Design review of a nanobody against a DUF4268 protein

The target was a DUF4268 domain-containing protein from Bacteroidota.

Target sequence: MYSKNEASLLKKEFWTAFGTYMKPIPSASGQFINWVNYKTGIKHLYFRADVTKRQASVSVEIVHSDNEERATLFEKLSMVQSLFAATTSGEWFWQPEVYDENGQPISRIIIVKENLNIFNKADWPGIISFLKEQLTGLDAFWILVKDSFEV

Starting nanobody, numbered sequentially rather than by an antibody scheme: QVQLVESGGGPVEAGGSLRLSCAASGRTSSTYAMAWFRQAPGKEREFLSVLLLSDGRTSIADSVKGRFTMSRDPAKITVYLQMNGLKPEDTAVYYCAAQRRLPGSGGRLIFEVLDWGQGTQVTVSS

Structure prediction before any mutation:
């Protein structure tokens, strides 16, 4: 078991290693991007990667105070769901409405890989492989559709 | 599946108080939190409060903070919404929800509603 300080340092070390690993990989656009802090170019629409002591995940999150605007944006993504499936892999869960601990509604699309532990360095190659696969697939999807989300 | 039965709604004069109850039964093993929402005519559903069943910790929406409090009966899976200083704009159908915990980003708590109650009407007259 790690202390809070040791846990924080291991998390920072992991994300630095992941960022370094991804640095030479270009976006489907041909540009080099920040894979750790992905910029969709659309307000309220975020691509997130996360790793805990139990799992890794990649998600598309819509965080918007206006419920109708959030639902509209989620519906736009749903209209291209077959293209999303064609450019990504694995089983993604489409969640029209979930809530954070303060009751803020969120719409999200998420894939989770169980039994991966950020505090076990032996898991890091598997975590990095999963995050790379899912983020590059998500990026390929986004490059194909993002113009239709820009108004 | 969780069965949720709300009670305690009804008419009340402005400035008055009501205590809503929600009794949960059935398969409650997946329920991590209980929440209260409301929906006024012509408006979107509004979050009011959430209570974590593991430790009783609560969160209250800013719009009703100081007037509404959420609590539970530890002897049974029943949660309450105490509503004080009621105003005509509090007129709504009030819903109880059972929620499960989902994977979150960065250690956040993210909830999905498993089941909604049928709702109880609160009508605040001026």
């Amino acid at each position: 078991m790690y202390s809070k300080n040791e846990a924080s340092l291991l998390k920072k070390e992991f994300w630095t290693a992941f960022g370094t690993y991804m640095k030479p990989i270009p976006s489907a656009s041909g540009q080099f991007i920040n894979w750790v802090n992905y910029k969709t170019g659309i307000k309220h629409l975020y691509f997130r990667a996360d790793v805990t002591k139990r799992q890794a995940s990649v998600s598309v999150e819509i965080v918007h105070s206006d419920n109708e605007e959030r639902a509209t944006l989620f519906e736009k993504l749903s209209m291209v769901q077959s293209l999303f499936a064609a450019t990504t892999s694995g089983e993604w869960f489409w969640q029209p409405e979930v809530y954070d601990e303060n009751g803020q509604p969120i719409s999200r699309i998420i894939i989770v890989k169980e039994n991966l532990n950020i505090f076990n360095k032996a898991d890091w190659p598997g975590i990095i492989s999963f995050l790379k696969e899912q983020l590059t697939g998500l990026d390929a999807f986004w490059i194909l559709v993002k113009d239709s989300f820009e108004v | 599946q969780v069965q949720l039965v709300e009670s305690g709604g009804g008419p009340v004069e402005a400035g008055g108080s009501l205590r809503l109850s929600c009794a949960a039964s059935g398969r409650t093993s997946s329920t991590y939190a209980m929440a209260w929402f409301r929906q006024a005519p012509g408006k979107e559903r509004e979050f009011l409060s959430v209570l974590l069943l593991s430790d009783g910790r609560t969160s209250i929406a800013d719009s009703v903070k100081g007037r509404f409090t959420m609590s539970r009966d530890p002897a049974k899976i029943t949660v309450y919404l105490q509503m004080n200083g009621l105003k005509p704009e509090d007129t709504a159908v009030y819903y109880c929800a059972a929620q499960r915990r989902l994977p979150g980003s960065g250690g956040r708590l993210i909830f999905e509603v498993l089941d909604w109650g049928q709702g109880t009407q609160v009508t605040v007259s001026s």

All structures and binding outcomes here were predicted by computation, and none was measured.

The first variant, P103H/I110D, was predicted to be far inferior to the starting sequence. In the binder's CDR3, Pro103 had rested against target Gln55 and Val112, and Ile110 against target Val98 and Asp100. The variant could not be placed reliably on the target. A bulkier ring or a charge beside target Asp100 may have been responsible, but the changes were not separated.

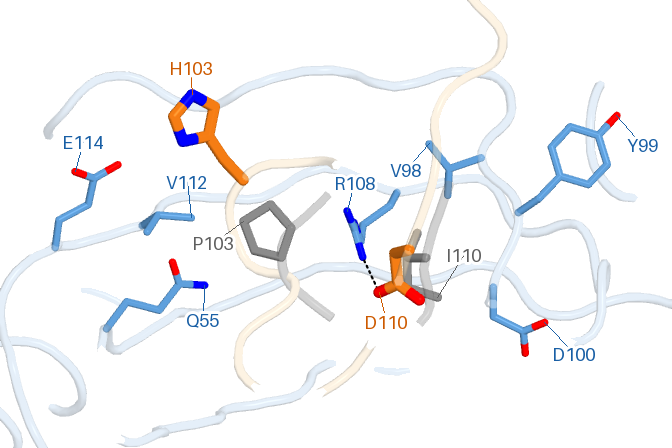
P103H/I110D near target Gln55, Val98, Asp100 and Val112, with old side chains gray, new ones orange and target residues blue. The close-ups each come from a single predicted structure, whose polar contacts are dashed; only those that persist from model to model count as bonds in the text.

With I110M alone, the binder was predicted to bind much worse. Methionine still met target Asp100 but exchanged Val98 for Tyr99 and Ile106. This suggested that the site needed isoleucine's branched shape as well as a hydrophobic group.

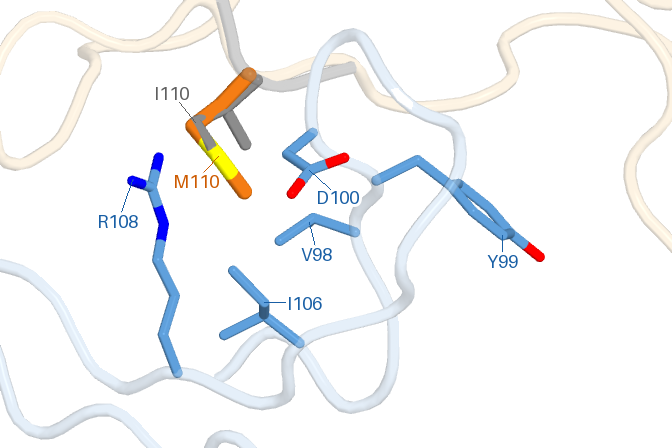
I110M with target Val98, Tyr99, Asp100 and Ile106.

After R108D in CDR3, the predicted affinity was lower. Binder Arg108 had formed a salt bridge with target Glu61, despite lying near target Arg48. Aspartate lost the bridge and only grazed Arg48, so reaching the acidic partner apparently mattered more than relieving the repulsion.

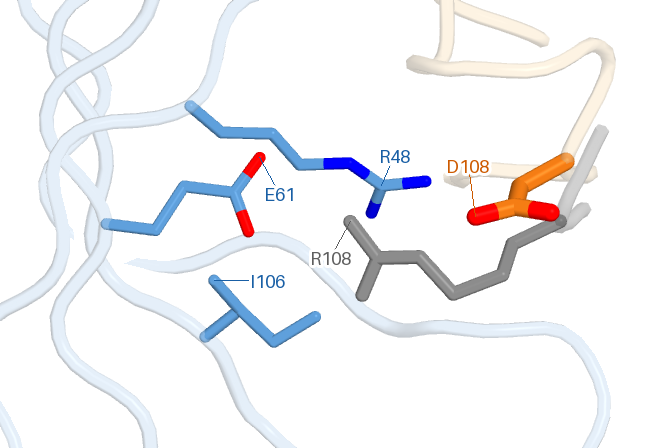
R108D with target Arg48, Glu61 and Ile106.

S59N/G106N left the binder on par with the parent sequence in modelled binding. Both original residues had made only marginal contact. Asn59, in CDR2, hydrogen-bonded to target Asn102 and the Glu101 backbone, while the backbone of Asn106, in CDR3, bonded to target Asp50. These bonds may only have repaid the cost of displacing water, and the changes were not kept.

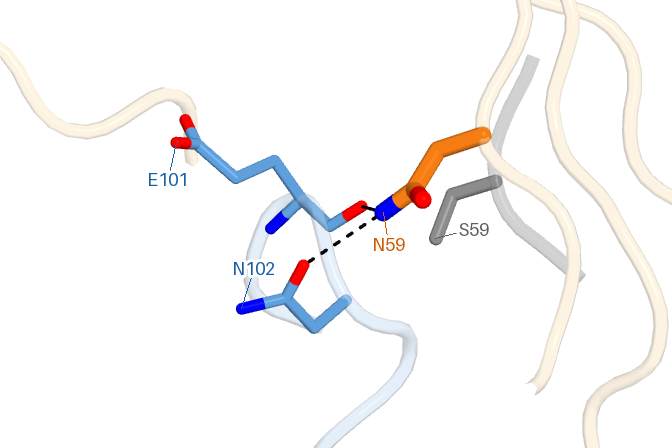
S59N with target Glu101 and Asn102.

With Y32F/Q99M, the binder was expected to bind better. Position 32, in CDR1, had no stable contact before or after. In CDR3, Gln99 had only brushed target Tyr99, whereas methionine settled against it. A nonpolar side chain on an aromatic ring was the likelier source of the gain, though neither change was tested alone. This variant became the parent sequence.

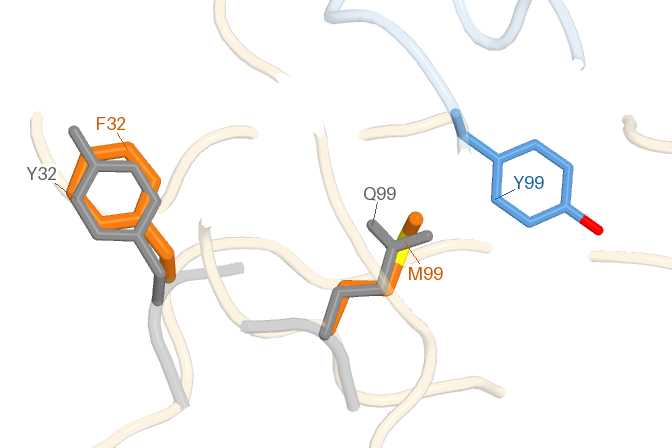
Y32F/Q99M with target Tyr99.

After S105E in CDR3, the computed affinity was lower. Serine had scarcely reached target Asp50, while glutamate lay against both Asp50 and Arg48 and formed a salt bridge with the latter. Placing a carboxylate beside Asp50 plausibly cost more than the bridge returned.

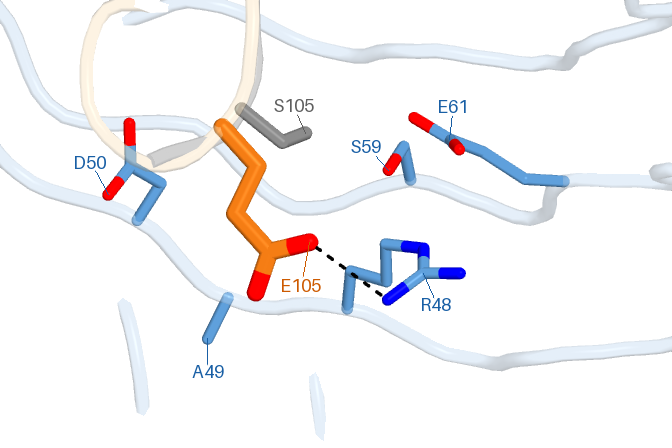
S105E with target Arg48, Asp50 and Glu61.

P103G gave a binder predicted to match the parent sequence. The hydrogen bond from this position to target Arg108 came from the backbone and survived the change, so the proline ring appeared dispensable. Proline was nevertheless retained.

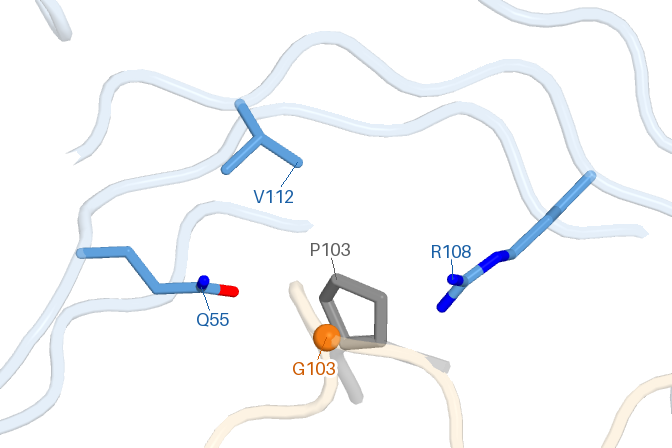
P103G with target Gln55, Arg108 and Val112.

With G104S in CDR3, the binder was predicted to bind better. Glycine had sat loosely near target Asp50, Ser57 and Arg108, whereas serine made a backbone hydrogen bond to target Gln55. Nearby, binder Ser105 gained a bond to target Arg108, and the binder's Gly107 backbone gained one to target Asp50. Serine may have steadied the loop in a useful shape. The change joined Y32F/Q99M in the parent sequence.

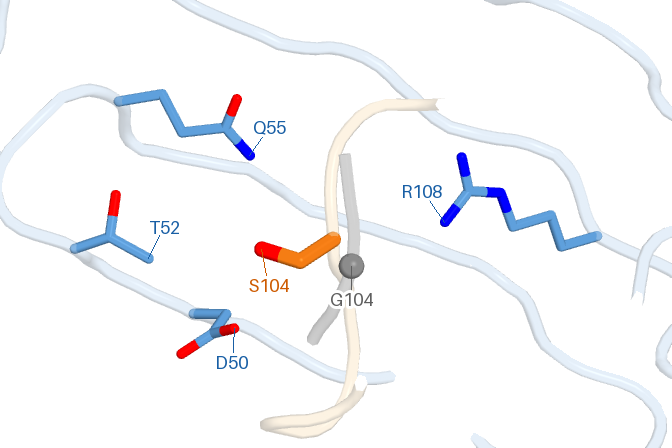
G104S with target Asp50, Gln55 and Arg108.

After G107F, the modelled affinity was much lower. Phenylalanine reached target Lys11, but the backbone bond to target Asp50 disappeared. Binder Ser105 also lost its bond to target Arg108, and binder Arg108 its packing against target Asp100. The large ring probably displaced this stretch of CDR3.

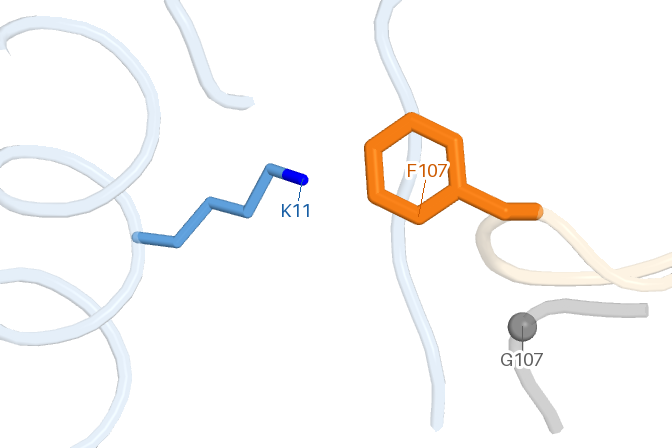
G107F with target Lys11, the old binder superimposed on the new pose.

S59N/R108K was on par with the parent sequence in predicted binding. Asn59 kept serine's hydrogen bond to target Asn102 and added one to the Glu101 backbone. Binder Arg108 had by now bridged both target Glu61 and Asp100. Lysine held only Asp100 but avoided the like charge of target Arg48, which may have balanced the loss. Neither change was carried forward.

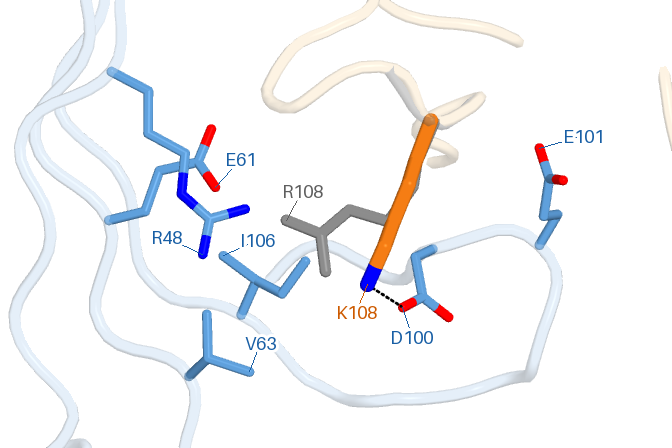
R108K with target Arg48, Glu61 and Asp100.

With P103L, the binder was expected to bind far worse. Leucine preserved the contacts with target Val112 and Arg108 and added Gln55. Further along the loop, however, binder Ser105 lost its bond to target Arg108, binder Arg108 its packing against target Asp100, and binder Leu109 a backbone bond to target Glu101. Since glycine had been tolerated, added bulk was a likelier cause than loss of the ring.

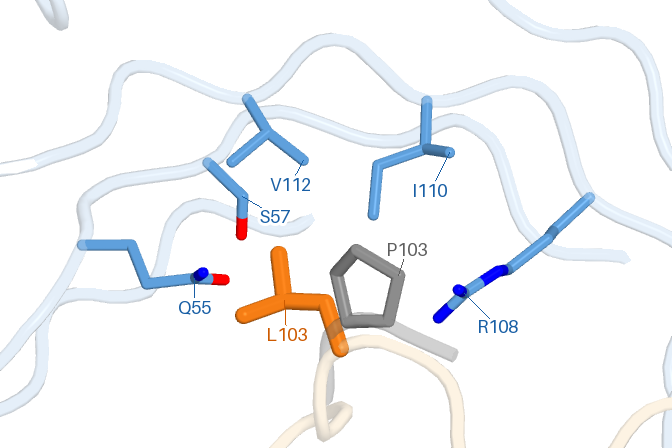
P103L with target Gln55, Arg108 and Val112.

After S105T/F111I, the predicted affinity was higher. Threonine kept serine's hydrogen bonds to target Glu61 and Arg108 and, with its extra methyl group, fitted against target Asp50 and Arg108. Ile111, also in CDR3, preserved the backbone pairing with target Tyr99 and leaned on that residue instead of Glu101. The loop adjusted too: binder Gly106 took over the Asp50 bond from Gly107, and Ser104 lost its bond to target Gln55. Either change could have supplied the gain, and both entered the parent sequence.

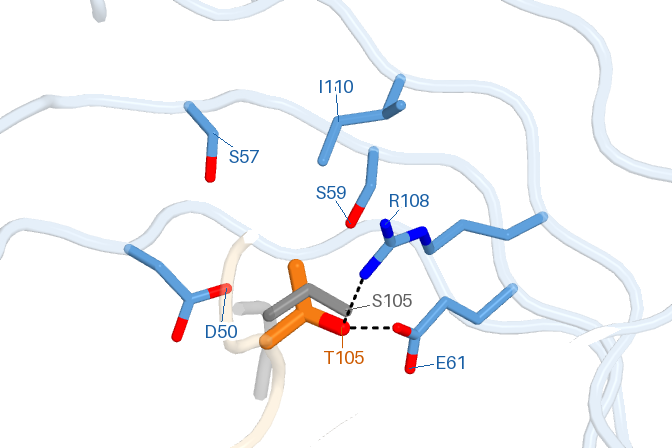
S105T with target Asp50, Glu61 and Arg108.

S59N/R108Y made the binder far inferior to the parent sequence in modelled binding. Tyrosine stayed against target Asp100 but could not replace the salt bridge to Glu61, and position 59 lost its hydrogen bond to target Asn102. Other contacts fell away, including that of binder Thr105 with target Asp50. S59N had appeared in two neutral variants, so suspicion fell mainly on the uncharged ring at 108.

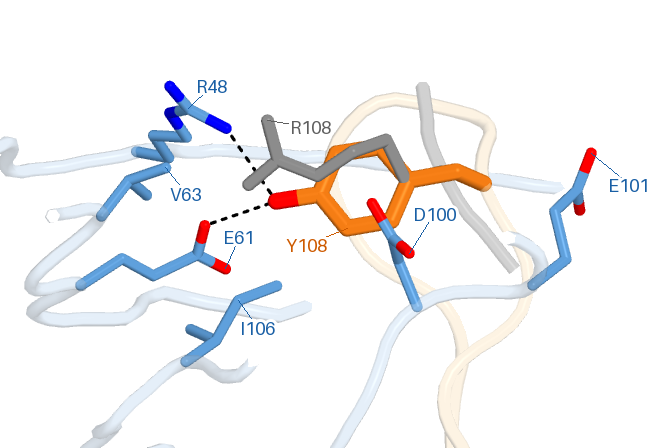
R108Y with target Arg48, Glu61 and Asp100.

With S59H/T105A, the binder was predicted to bind much worse. Histidine maintained serine's contacts with target Asn102. Alanine, lacking a hydroxyl, gave up the hydrogen bonds to target Glu61 and Arg108 and made only glancing contact. That loss was the more evident explanation, although a cost from histidine could not be excluded.

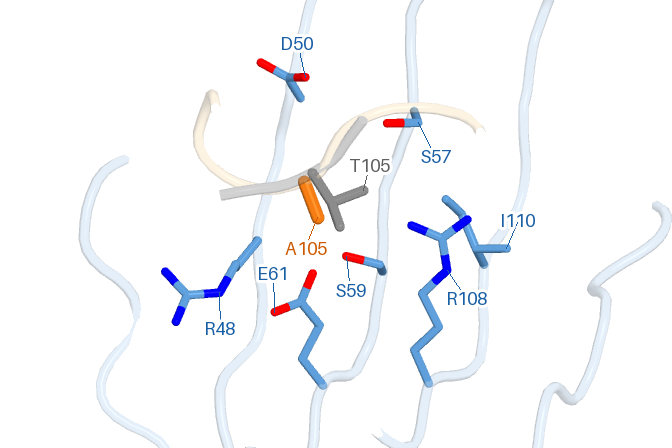
T105A with target Asp50, Glu61 and Arg108.

After S59T, the computed affinity was about the same. Threonine remained against target Asn102, and its hydrogen bond went to the Glu101 backbone instead. This looked like an even exchange, and serine stayed.

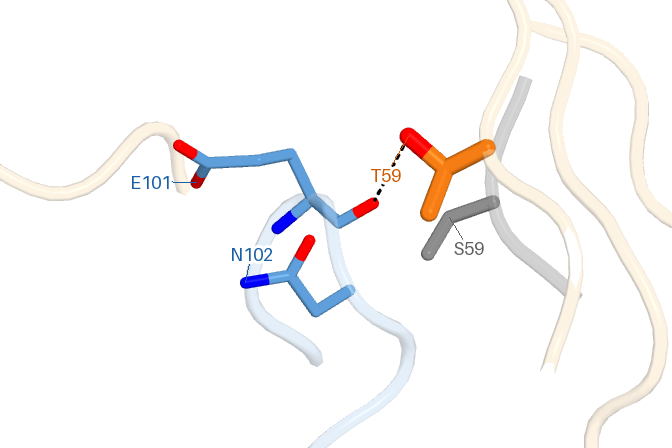
S59T with target Glu101 and Asn102.

L102F/V113D was predicted to be far inferior to the parent sequence. In CDR3, Leu102 had lain against target Val98, and Val113 had been just within reach of target Tyr99. No dependable binding arrangement emerged, so there were no new contacts to explain the result. Crowding by phenylalanine and a charge near the tyrosine were both possible causes.

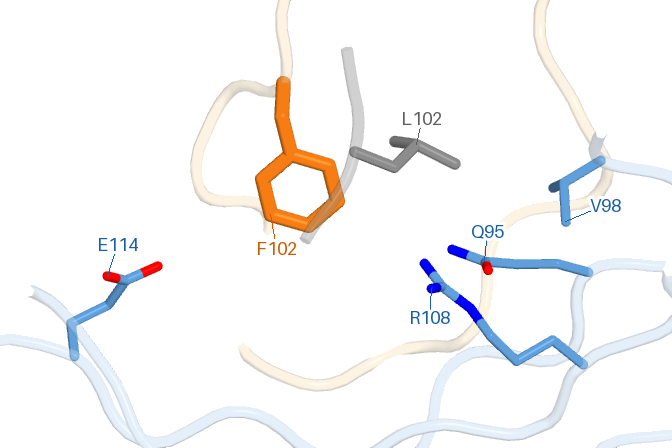
L102F with target Gln95, Val98 and Arg108, the variant superimposed on the earlier design's pose.

The best design overall carried Y32F/Q99M/G104S/S105T/F111I. Its interface was modelled with confidence, and its predicted binding was far better than that of the starting nanobody.

Final sequence: QVQLVESGGGPVEAGGSLRLSCAASGRTSSTFAMAWFRQAPGKEREFLSVLLLSDGRTSIADSVKGRFTMSRDPAKITVYLQMNGLKPEDTAVYYCAAMRRLPSTGGRLIIEVLDWGQGTQVTVSS

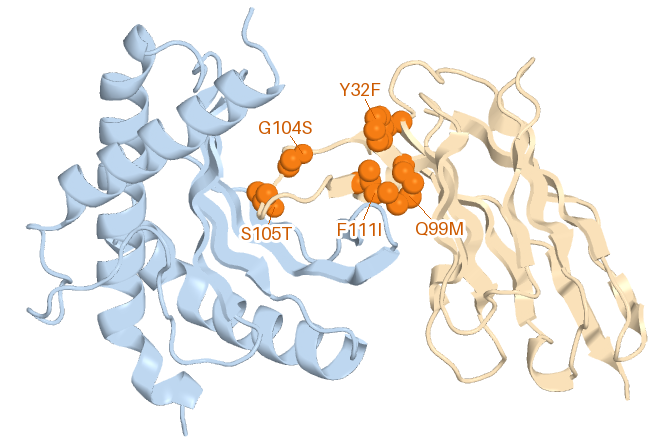
The final complex, with the target pale blue, the binder pale orange and side chains that differ from the start as orange spheres.

The predictions favored a binder whose CDR3 paired backbone to backbone with target Tyr99 and Glu101, through positions 111 and 109, and covered target Val98 and Tyr99 with nonpolar side chains. Binder Leu102 and Ile110 served Val98, while Met99, Ile111 and framework Phe37 served Tyr99. Framework Glu44 and Phe47 also made contact but were never varied. Against the charged patch of target Asp50, Glu61, Asp100 and Arg108, the preferred binder had serine at 104, a small hydroxyl-bearing residue at 105, glycine at 107 and a positive charge at 108. Binder position 103 accepted proline or glycine, and 59 tolerated small polar alternatives without benefit.

The predictions disfavored bulk at binder positions 103 and 107, methionine at 110, and acidic residues at 105 or 108. Alanine at 105, tyrosine at 108, phenylalanine at 102 and aspartate at 110 or 113 were also suspect, though each was seen only in a paired change. A new contact generally did not help when it came at the expense of the loop's existing network.